Target, a DUF596 domain-containing protein: MISEERYKFIVTHARGMALDVIWLYLEDDSCSYSDRQNKFLWILKRMLDARIISLAKNGSILDKPADAIINDFKKSFPEQDENVNNGMWFFLDSCPTGIGWNMPDGSIDWA

Starting antibody Fv, numbered sequentially along each chain (H: heavy, L: light; target residues carry no prefix): VH: QITLKESGPTLVKPTQTLTLTCTFSGFSLSRSKMGVSWIRQPPGKALEWLASIYLLDRKFYNPSLKSRLTVTKDTSKNQVVLTMTNMDPVDTATYYCARAYRVSLDYWGQGTLVTVSS VL: DIQMTQSPSSLSTSVGDRVTITCRASQDVNTMFAWYQQKPGKAPKLLIYDAKKLQSGVASRFSGSGSGTDFTFTISSLQPEDVATYFCQQLMKNQQTFGQGTKLEIK

Structure prediction before any mutation:
């Protein structure tokens, strides 16, 4: 999996941005499409559990356990890496969520 | 209110370099999901995509024109610049910039006609 | 390179008629696909994104469908203001190709 230092680096540099940035940072950390998916989902779950982010679809914040959201993502990834289209897939309707960054004042910075 | 506007020369001589600036407002390239694309349209002809630029310096160029094109951005000024080298009369077209968002071009500038003539 | 075949190249029909325009991509582009309307002397206007999603402020008579390689654009009941040229676009990152356009006129 990813080191603690690499996790903190990715979170810091992806803060305020859409999910595609997390995916893009994982290119050099990953040996395969499957490995990259696993690392992406691990980071996403960890940020959800730490309440760093909120996830939403169609204007509604997802009110489910992190594991359920991660399972939805697993099922939603395109079968082929090229169909992630260098991160552009995260902007399509077939991507199950968008991302918001939880702020200290309780507001959410939606990417 | 999202707007884009193209600026630059309207007449260029063959072999010269064209430099066009897109100045936009109402959005920022500080977010990964937004970009700016350049598109041209010769009179009476189809649209042709030229280049796109996003956050993290993600740049995409039309492969048939890649050796002639450079796209850059200045996020603090809300500007994107297109440079196209070695202009030829066949490059006469209206040049548009547009916002790239949700894998589509949702807001367009009015366009600027660039004529390449001796 | 991803080739785009848009048909028909021109179409003349009556107010109230159903209009269908098709585009075929030579390779799978998923739903990275959009439809535009362009009136004479104006910039294109986005109508449909993500193959089937209606852009905000666009009339509900416009619709899109398809994924992969075959895409269809429909006007359910043609209005006089729909006289325009229509373009499809695929948006795979390195080959963002437009169709050649369909010029729509009213008889």
């Amino acid at each position: 999996m990813i080191s603690e230092e690499r996790y903190k680096f990715i979170v810091t540099h992806a803060r305020g941005m859409a999910l595609d940035v997390i995916w893009l940072y994982l290119e050099d950390d990953s040996c395969s499409y499957s490995d990259r998916q696993n690392k992406f989902l691990w980071i996403l779950k960890r940020m959800l559990d730490a309440r760093i982010i909120s996830l939403a679809k169609n204007g509604s914040i997802l009110d489910k356990p992190a594991d359920a959201i991660i399972n939805d993502f697993k099922k939603s990834f395109p079968e082929q890496d090229e169909n992630v289209n260098n991160g552009m897939w995260f902007f399509l309707d077939s991507c199950p969520t968008g991302i918001g960054w939880n702020m200290p004042d309780g507001s959410i910075d939606w990417a | 209110q999202i707007t884009l506007k193209e600026s630059g020369p309207t007449l260029v001589k063959p072999t010269q370099t064209l430099t066009l600036t897109c100045t936009f407002s109402g959005f920022s390239l500080s977010r990964s999901k937004m970009g700016v694309s350049w598109i041209r349209q010769p009179p009476g002809k189809a649209l042709e995509w030229l280049a796109s630029i996003y956050l993290l310096d993600r740049k995409f160029y039309n492969p048939s024109l890649k050796s002639r094109l450079t796209v850059t951005k200045d996020t603090s000024k809300n500007q994107v610049v297109l440079t196209m080298t070695n202009m030829d009369p066949v490059d006469t077209a209206t040049y548009y910039c547009a916002r790239a968002y949700r894998v589509s071009l949702d807001y367009w500038g009015q366009g600027t006609l660039v004529t390449v003539s001796s | 390179d991803i080739q785009m075949t848009q048909s028909p190249s021109s179409l003349s029909t009556s107010v109230g008629d159903r209009v269908t325009i098709t585009c075929r991509a030579s390779q799978d582009v998923n739903t990275m696909f959009a439809w535009y309307q362009q009136k004479p002397g104006k910039a294109p206007k986005l109508l449909i994104y993500d193959a089937k999603k209606l852009q905000s402020g666009v009339a509900s008579r416009f619709s899109g469908s398809g994924s992969g390689t075959d895409f269809t654009f429909t006007i359910s009941s043609l209005q006089p203001e729909d006289v325009a040229t229509y373009f499809c676009q695929q948006l795979m990152k390195n080959q963002q190709t437009f169709g050649q356009g369909t010029k729509l006129e009213i008889k």

All structures and binding effects described here were computed, and none was measured.

Trial 1 made the substitution H:S32->I in CDR-H1, where the serine had formed hydrogen bonds with target D20 and the backbone of A18. The interface was predicted to become far weaker than in the starting design, which remained the running best. The variant could not be placed reliably on the target, so its contacts were unknown. Isoleucine has no hydroxyl, and a branched hydrocarbon was probably a poor match for the serine's polar partners.

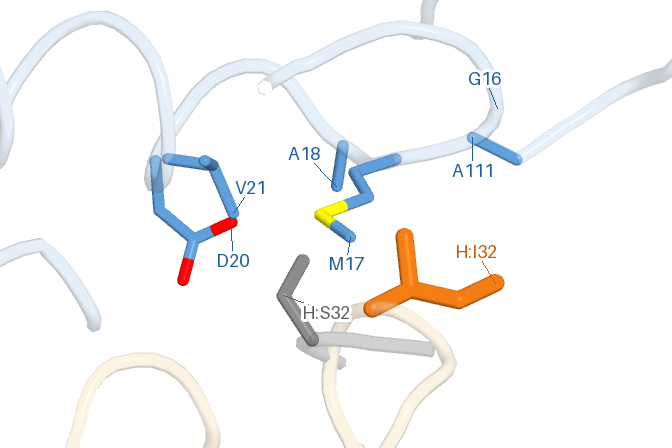
H:S32->I near target A18, D20 and V21, with the old side chain in gray, the new one in orange and target residues in blue. Throughout, dashed lines are the polar contacts of just the one model drawn; the text follows the consensus of the predictions, so the two can differ.

Trial 2 tested H:Y54->L in CDR-H2, replacing a tyrosine that had rested against target M88. Predicted binding moved downward, and the tyrosine was kept. The leucine made no consistent contact with the target, although L:N94 gained a hydrogen bond to target N86 elsewhere. Aromatic rings pair well with methionine, and the shorter leucine apparently could not reach M88.

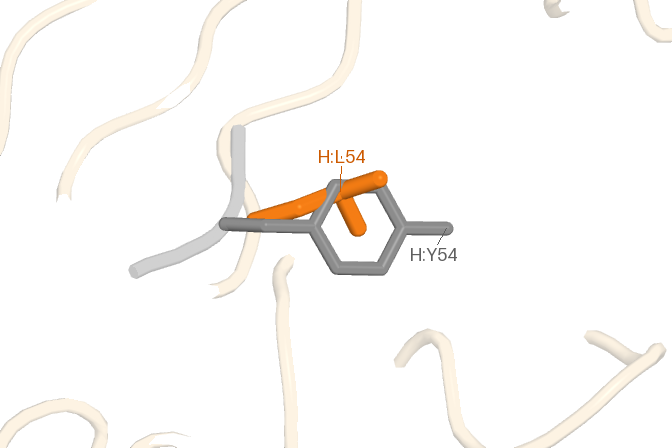
H:Y54->L, with the old binder superimposed on the new pose and no target residue near enough to be drawn.

Trial 3 introduced L:K93->Y in CDR-L3. The lysine had lain against target N85 and hydrogen-bonded to it through its own backbone. Compared with the running best, the computed outcome was negative for binding, and the substitution was dropped. No dependable model of the complex emerged. A large, rigid ring may have been hard to accommodate beside N85, but there were no contacts with which to check this.

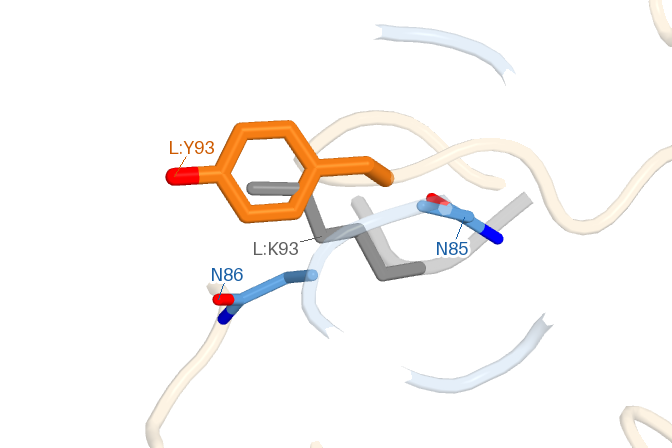
L:K93->Y beside target N85 and N86.

Trial 4 made L:M32->F in CDR-L1, where the methionine had touched target N85, W89 and L92. The substitution greatly improved predicted affinity and was carried forward in the new running best. Phenylalanine retained those neighbours and also reached target M88. Its flat ring probably covered this largely hydrophobic patch more fully than the flexible methionine, with less freedom of movement to lose on binding.

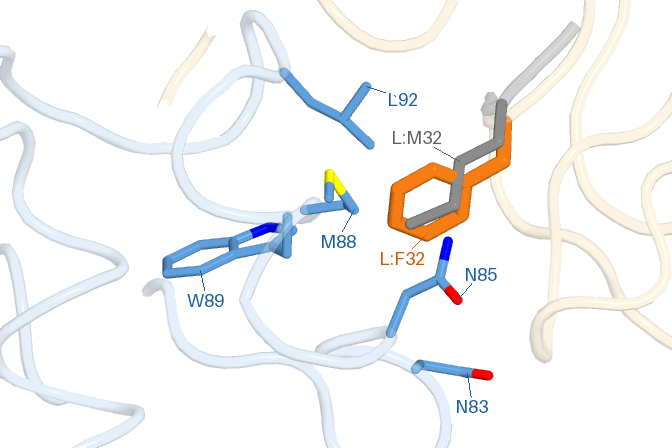
L:M32->F among target N85, M88, W89 and L92.

Trial 5 applied L:F32->W to the phenylalanine seated against target N85, M88, W89 and L92. Once this change was made, the modelled interaction was severely undermined, and phenylalanine stayed. Tryptophan touched the same residues, but H:V103 lost contact with target F91, and L:D50 lost both its packing against target L92 and its hydrogen bond to the D93 backbone. The larger ring system may have fitted only by displacing nearby parts of the interface.

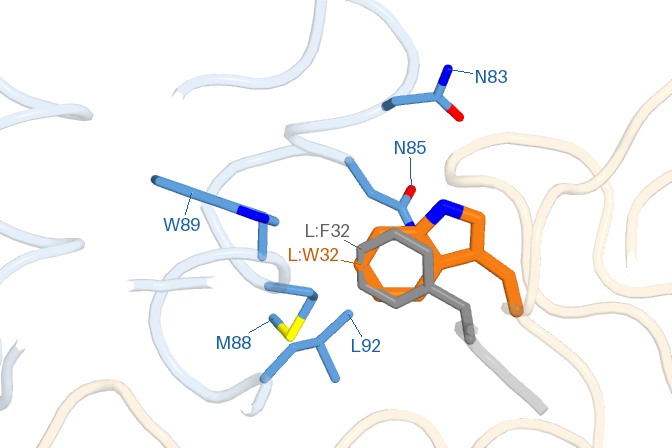
L:F32->W with target N85, M88, W89 and L92.

Trial 6 tested H:S32->V, replacing the serine that bonded to target D20 and the A18 backbone. Under this substitution the interface was predicted to weaken, and serine was retained. Valine leaned on target V21 but formed neither hydrogen bond. H:L56 shifted from target V21 to L24, while H:F60 lost target N86 and H:V103 lost target F91. A new hydrophobic contact seemingly could not make up for the missing polar ones.

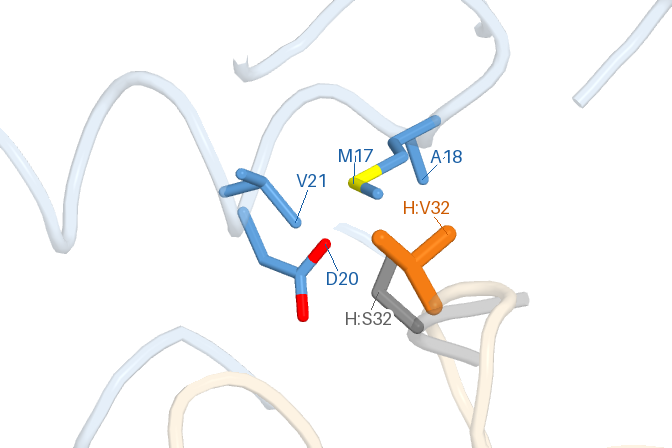
H:S32->V next to target A18, D20 and V21.

Trial 7 introduced H:K33->G in CDR-H1. The lysine had contacted target F91 and A111 and had hydrogen-bonded to the A111 backbone. The direction of predicted binding was upward, and this variant, which also carried L:M32->F, became the running best. Glycine only grazed target D20, M88 and F91, but the contacts around it changed. H:S32 settled against target A18, H:L56 moved from target V21 to L24, and H:R58 switched its salt bridge from target D20 to E27. H:R31 lost its salt bridge to target D109. Removing a long side chain plausibly let the heavy-chain loops sit more comfortably, outweighing the contacts given up.

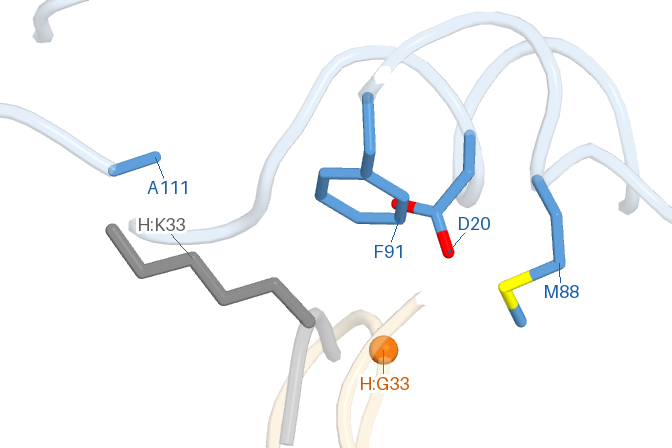
H:K33->G near target D20, M88, F91 and A111.

Trial 8 made L:F32->W with H:G33 now in place, the phenylalanine still touching target N85, M88, W89 and L92. Against the running best, the computed result was unfavorable, and the substitution was not kept. Tryptophan again held the same neighbours. L:N30 gained packing and a hydrogen bond with target N83, and L:M92 reached target E82, but H:R102 and H:V103 lost target F91 and L92, respectively. In both backgrounds the larger ring came with lost CDR-H3 packing, which suggested that it was too bulky for the site.

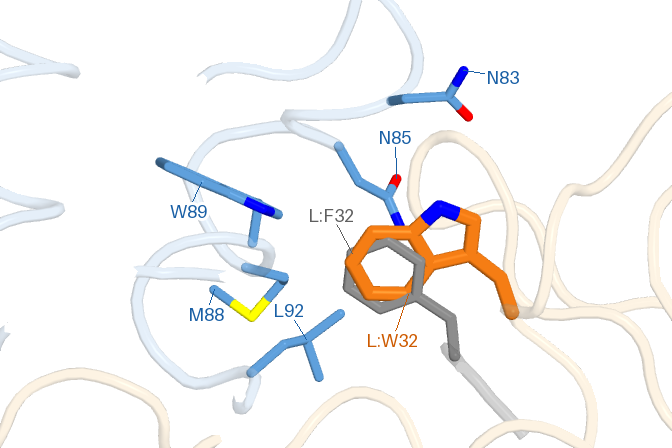
L:F32->W beside target N83, N85, M88, W89 and L92.

Trial 9 tested L:N30->S in CDR-L1, where the asparagine had only brushed target W89, L92 and S94. The change left predicted affinity about as it was, and the running best stood. Serine made slight contact with target N83. Elsewhere, H:V103 exchanged target L92 for M88, L:M92 reached target E82, and L:N94 bonded to target N86. Neither small polar residue appeared engaged enough to matter.

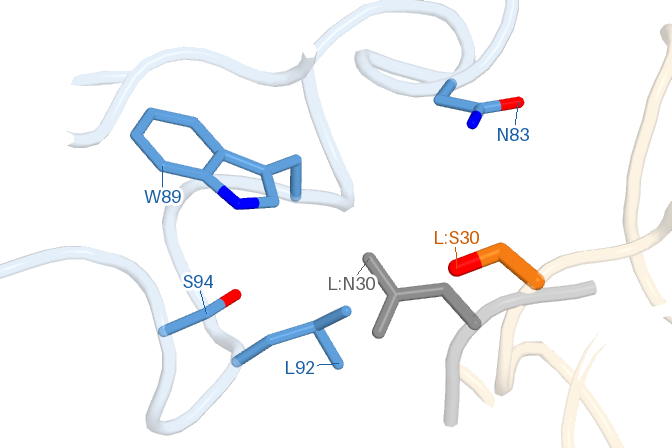
L:N30->S near target N83, W89, L92 and S94.

Trial 10 introduced H:R31->D in CDR-H1, at an arginine that hydrogen-bonded to the backbone of target G16. With the substitution made, the modelled interaction stayed at about the level of the running best, which was retained. Aspartate found no stable partner on the target. Tolerance of both a lost hydrogen bond and a reversed charge suggested an exposed position that contributed little in this background, where the salt bridge to target D109 was already absent.

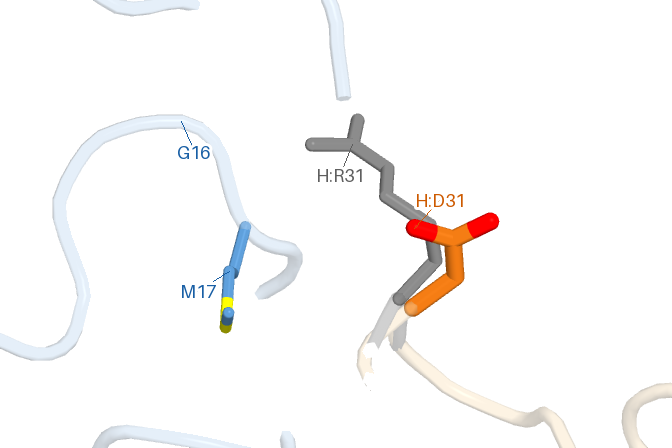
H:R31->D beside target G16 and M17.

Trial 11 made L:T31->W in CDR-L1, replacing a threonine in marginal contact with target L92. The interface was predicted to become neither stronger nor weaker, and the substitution was not carried forward. Tryptophan packed against target L92, as did L:D50, while H:V103 moved from that residue to target M88 and L:M92 reached target E82. The added bulk may have mostly redistributed the packing around target L92 without tightening it.

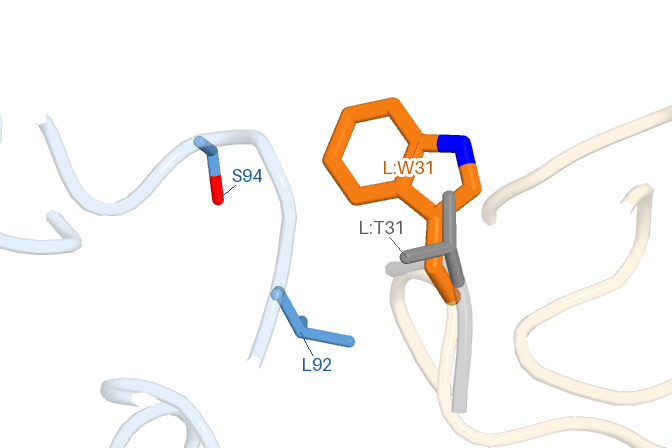
L:T31->W with target L92 and S94.

Trial 12 tested H:G33->H at the glycine that lay just within reach of target D20, M88 and F91. Predicted binding declined, so glycine stayed. Histidine hydrogen-bonded to target D20 and packed against D20 and F91, but among other shifts H:S32 no longer rested on target A18. That packing had also been absent with lysine at H:33. A large side chain here probably kept the neighbouring serine from seating fully, at a cost greater than the value of its own contacts.

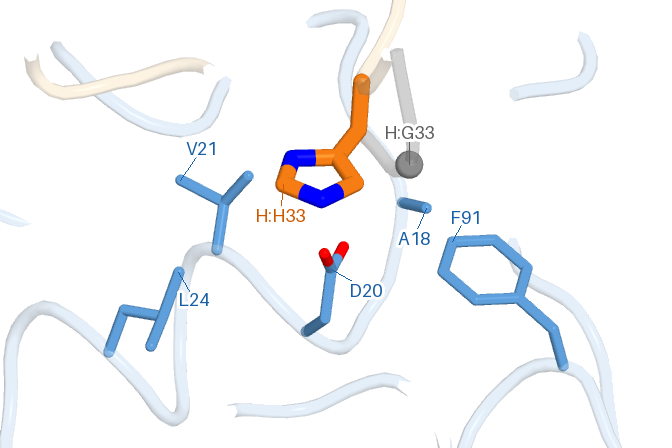
H:G33->H near target A18, D20 and F91, with the old binder superimposed on the new pose.

Trial 13 introduced H:R102->V in CDR-H3, where the arginine had lain against target F91. Relative to the running best, the computed outcome was essentially flat, and arginine was kept. Valine touched both target M88 and F91. H:S32 gained contact with target F91 and L:M92 with target E82, while H:V103 lost target L92. The arginine had probably served as a packing surface more than as a charge, a role that valine could also fill.

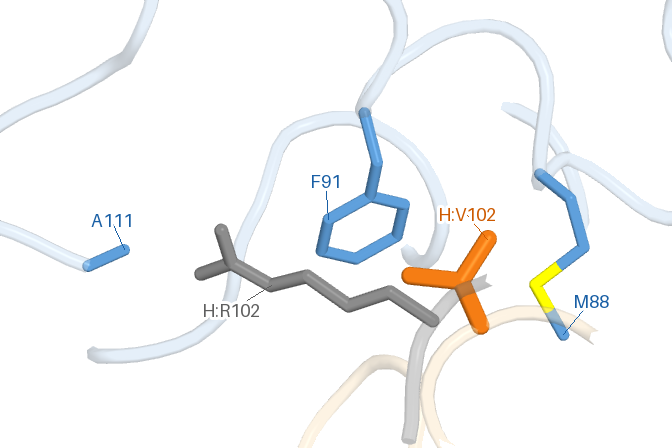
H:R102->V among target M88, F91 and A111.

Trial 14 made H:S32->R. In the running best, this serine packed against target A18 and hydrogen-bonded to its backbone and to D20. The substitution sharply weakened predicted affinity and was discarded. Arginine reached a different part of the target, forming a salt bridge with D109 and a hydrogen bond to the W110 backbone, and the original contacts disappeared. Together with the isoleucine and valine results, this implied that the site favored a small hydroxyl-bearing residue close to A18 and D20, for which polar bonds elsewhere were no replacement.

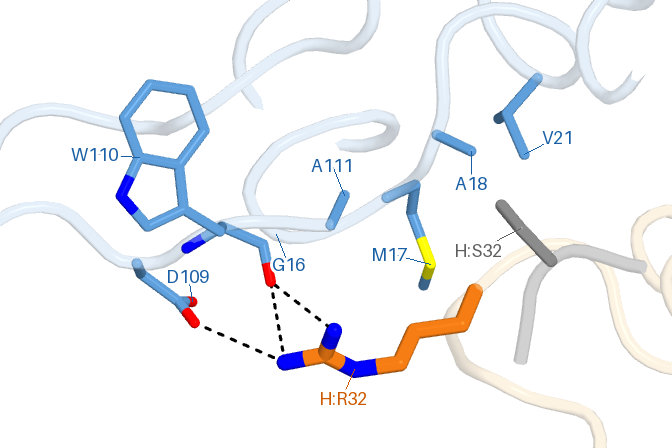
H:S32->R with target A18, V21, D109 and W110.

Trial 15 tested L:F32->I, exchanging the ring that contacted target N85, M88, W89 and L92 for a branched aliphatic group. After the change, the modelled interaction was weaker, and phenylalanine was retained. Isoleucine kept N85 and L92 but no longer reached M88 or W89. Hydrophobicity alone thus seemed insufficient, since isoleucine and methionine covered less of the patch, while tryptophan covered it at the apparent expense of neighbouring contacts.

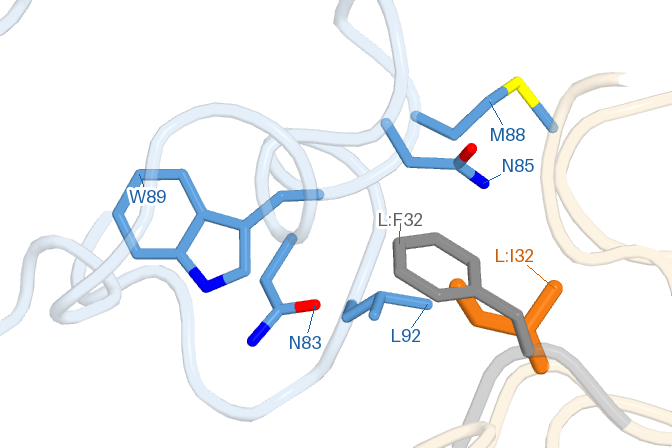
L:F32->I next to target N85, M88, W89 and L92.

Trial 16 introduced L:M92->I in CDR-L3, where the methionine had rested on target N85. Under this substitution the predicted strength of the interface hardly changed, and the running best stood. Isoleucine only skimmed target N83 and N85, and H:V103 gained contact with target M88. The methionine's packing was probably worth little, or its loss was offset by that gain.

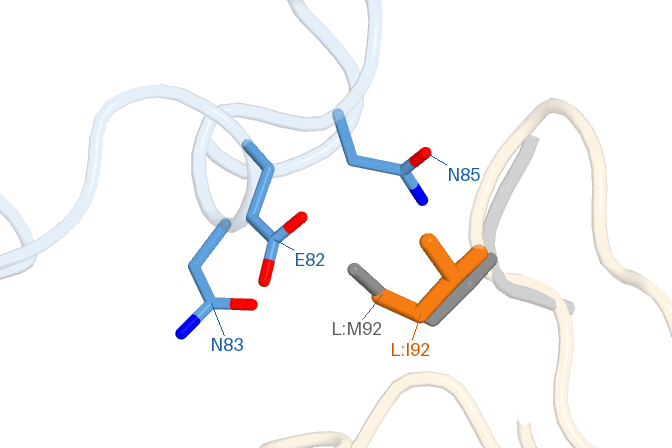
L:M92->I near target E82, N83 and N85.

Trial 17 made L:N30->F at the asparagine lightly touching target W89, L92 and S94. Predicted binding showed no clear movement in either direction, and asparagine was kept. Phenylalanine lay against target N83. Because a small polar residue and a large aromatic one had given similar results, L:30 appeared to be a permissive position at the rim of the interface.

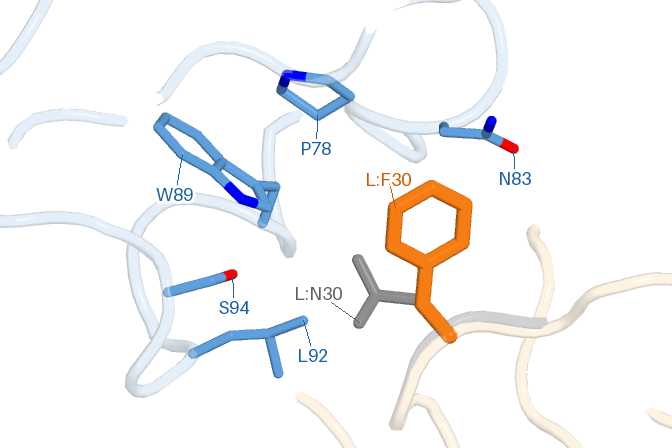
L:N30->F with target P78, N83, W89, L92 and S94.

Trial 18 tested L:K93->L. The lysine had packed against target N85 and N86, with its backbone hydrogen-bonded to N85. Compared with the running best, the computed outcome was positive for binding, and the substitution was adopted. Leucine preserved the backbone bond and packed against target M88, which H:V103 also contacted in place of target L92. L:D50 no longer sat close to the like-charged target D93, although the same relief and the same H:V103 shift had occurred in trials 11 and 12 without a net gain. The likelier explanation was therefore that a medium-sized aliphatic side chain suited M88 better than the charged lysine or the bulkier tyrosine.

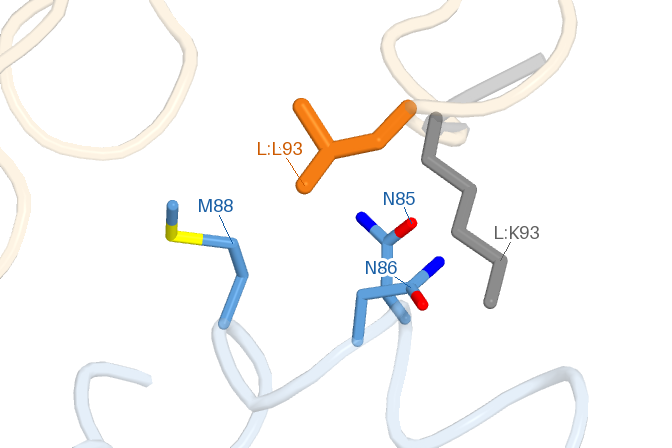
L:K93->L beside target N85, N86 and M88.

The best design overall was L:M32->F + H:K33->G + L:K93->L. It was predicted to bind far better than the starting design, and its interface was modelled with confidence.

Final sequence: VH: QITLKESGPTLVKPTQTLTLTCTFSGFSLSRSGMGVSWIRQPPGKALEWLASIYLLDRKFYNPSLKSRLTVTKDTSKNQVVLTMTNMDPVDTATYYCARAYRVSLDYWGQGTLVTVSS VL: DIQMTQSPSSLSTSVGDRVTITCRASQDVNTFFAWYQQKPGKAPKLLIYDAKKLQSGVASRFSGSGSGTDFTFTISSLQPEDVATYFCQQLMLNQQTFGQGTKLEIK

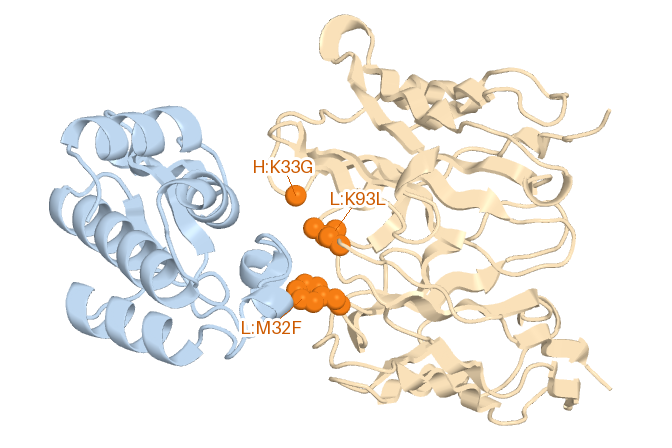
The whole final complex, with the target in pale blue, the binder in pale orange and the side chains that differ from the start as orange spheres.

Taken together, the predictions favored a binder that covered the target patch formed by N85, M88, W89 and L92 with hydrophobic side chains of well-matched size. Phenylalanine at L:32 gave the largest gain and outperformed methionine, isoleucine and tryptophan. Target M88 was further enclosed by H:V103, by leucine at L:93, which was preferred to lysine and tyrosine, and by tyrosine at H:54, which was preferred to leucine. At target A18 and D20, the predictions favored a small hydrogen-bonding serine at H:32, with glycine beside it at H:33, probably to leave it room.

The final model also contained hydrogen bonds from the CDR-L3 backbone to target N85, salt bridges from H:R58 to target E27 and from L:K53 to target D93, and packing of H:L55 on target M17 and H:L56 on target L24 and Y25, although no trial isolated their worth. Positions L:30, L:31, L:92, H:31 and H:102 tolerated the substitutions tried but gained nothing from them. The predictions disfavored branched or long side chains at H:32, large ones at H:33, an oversized ring at L:32 or L:93, and removal of the ring at L:32 or H:54. Added contacts generally brought no predicted benefit when they displaced the serine's interactions or disturbed the packing around the hydrophobic patch.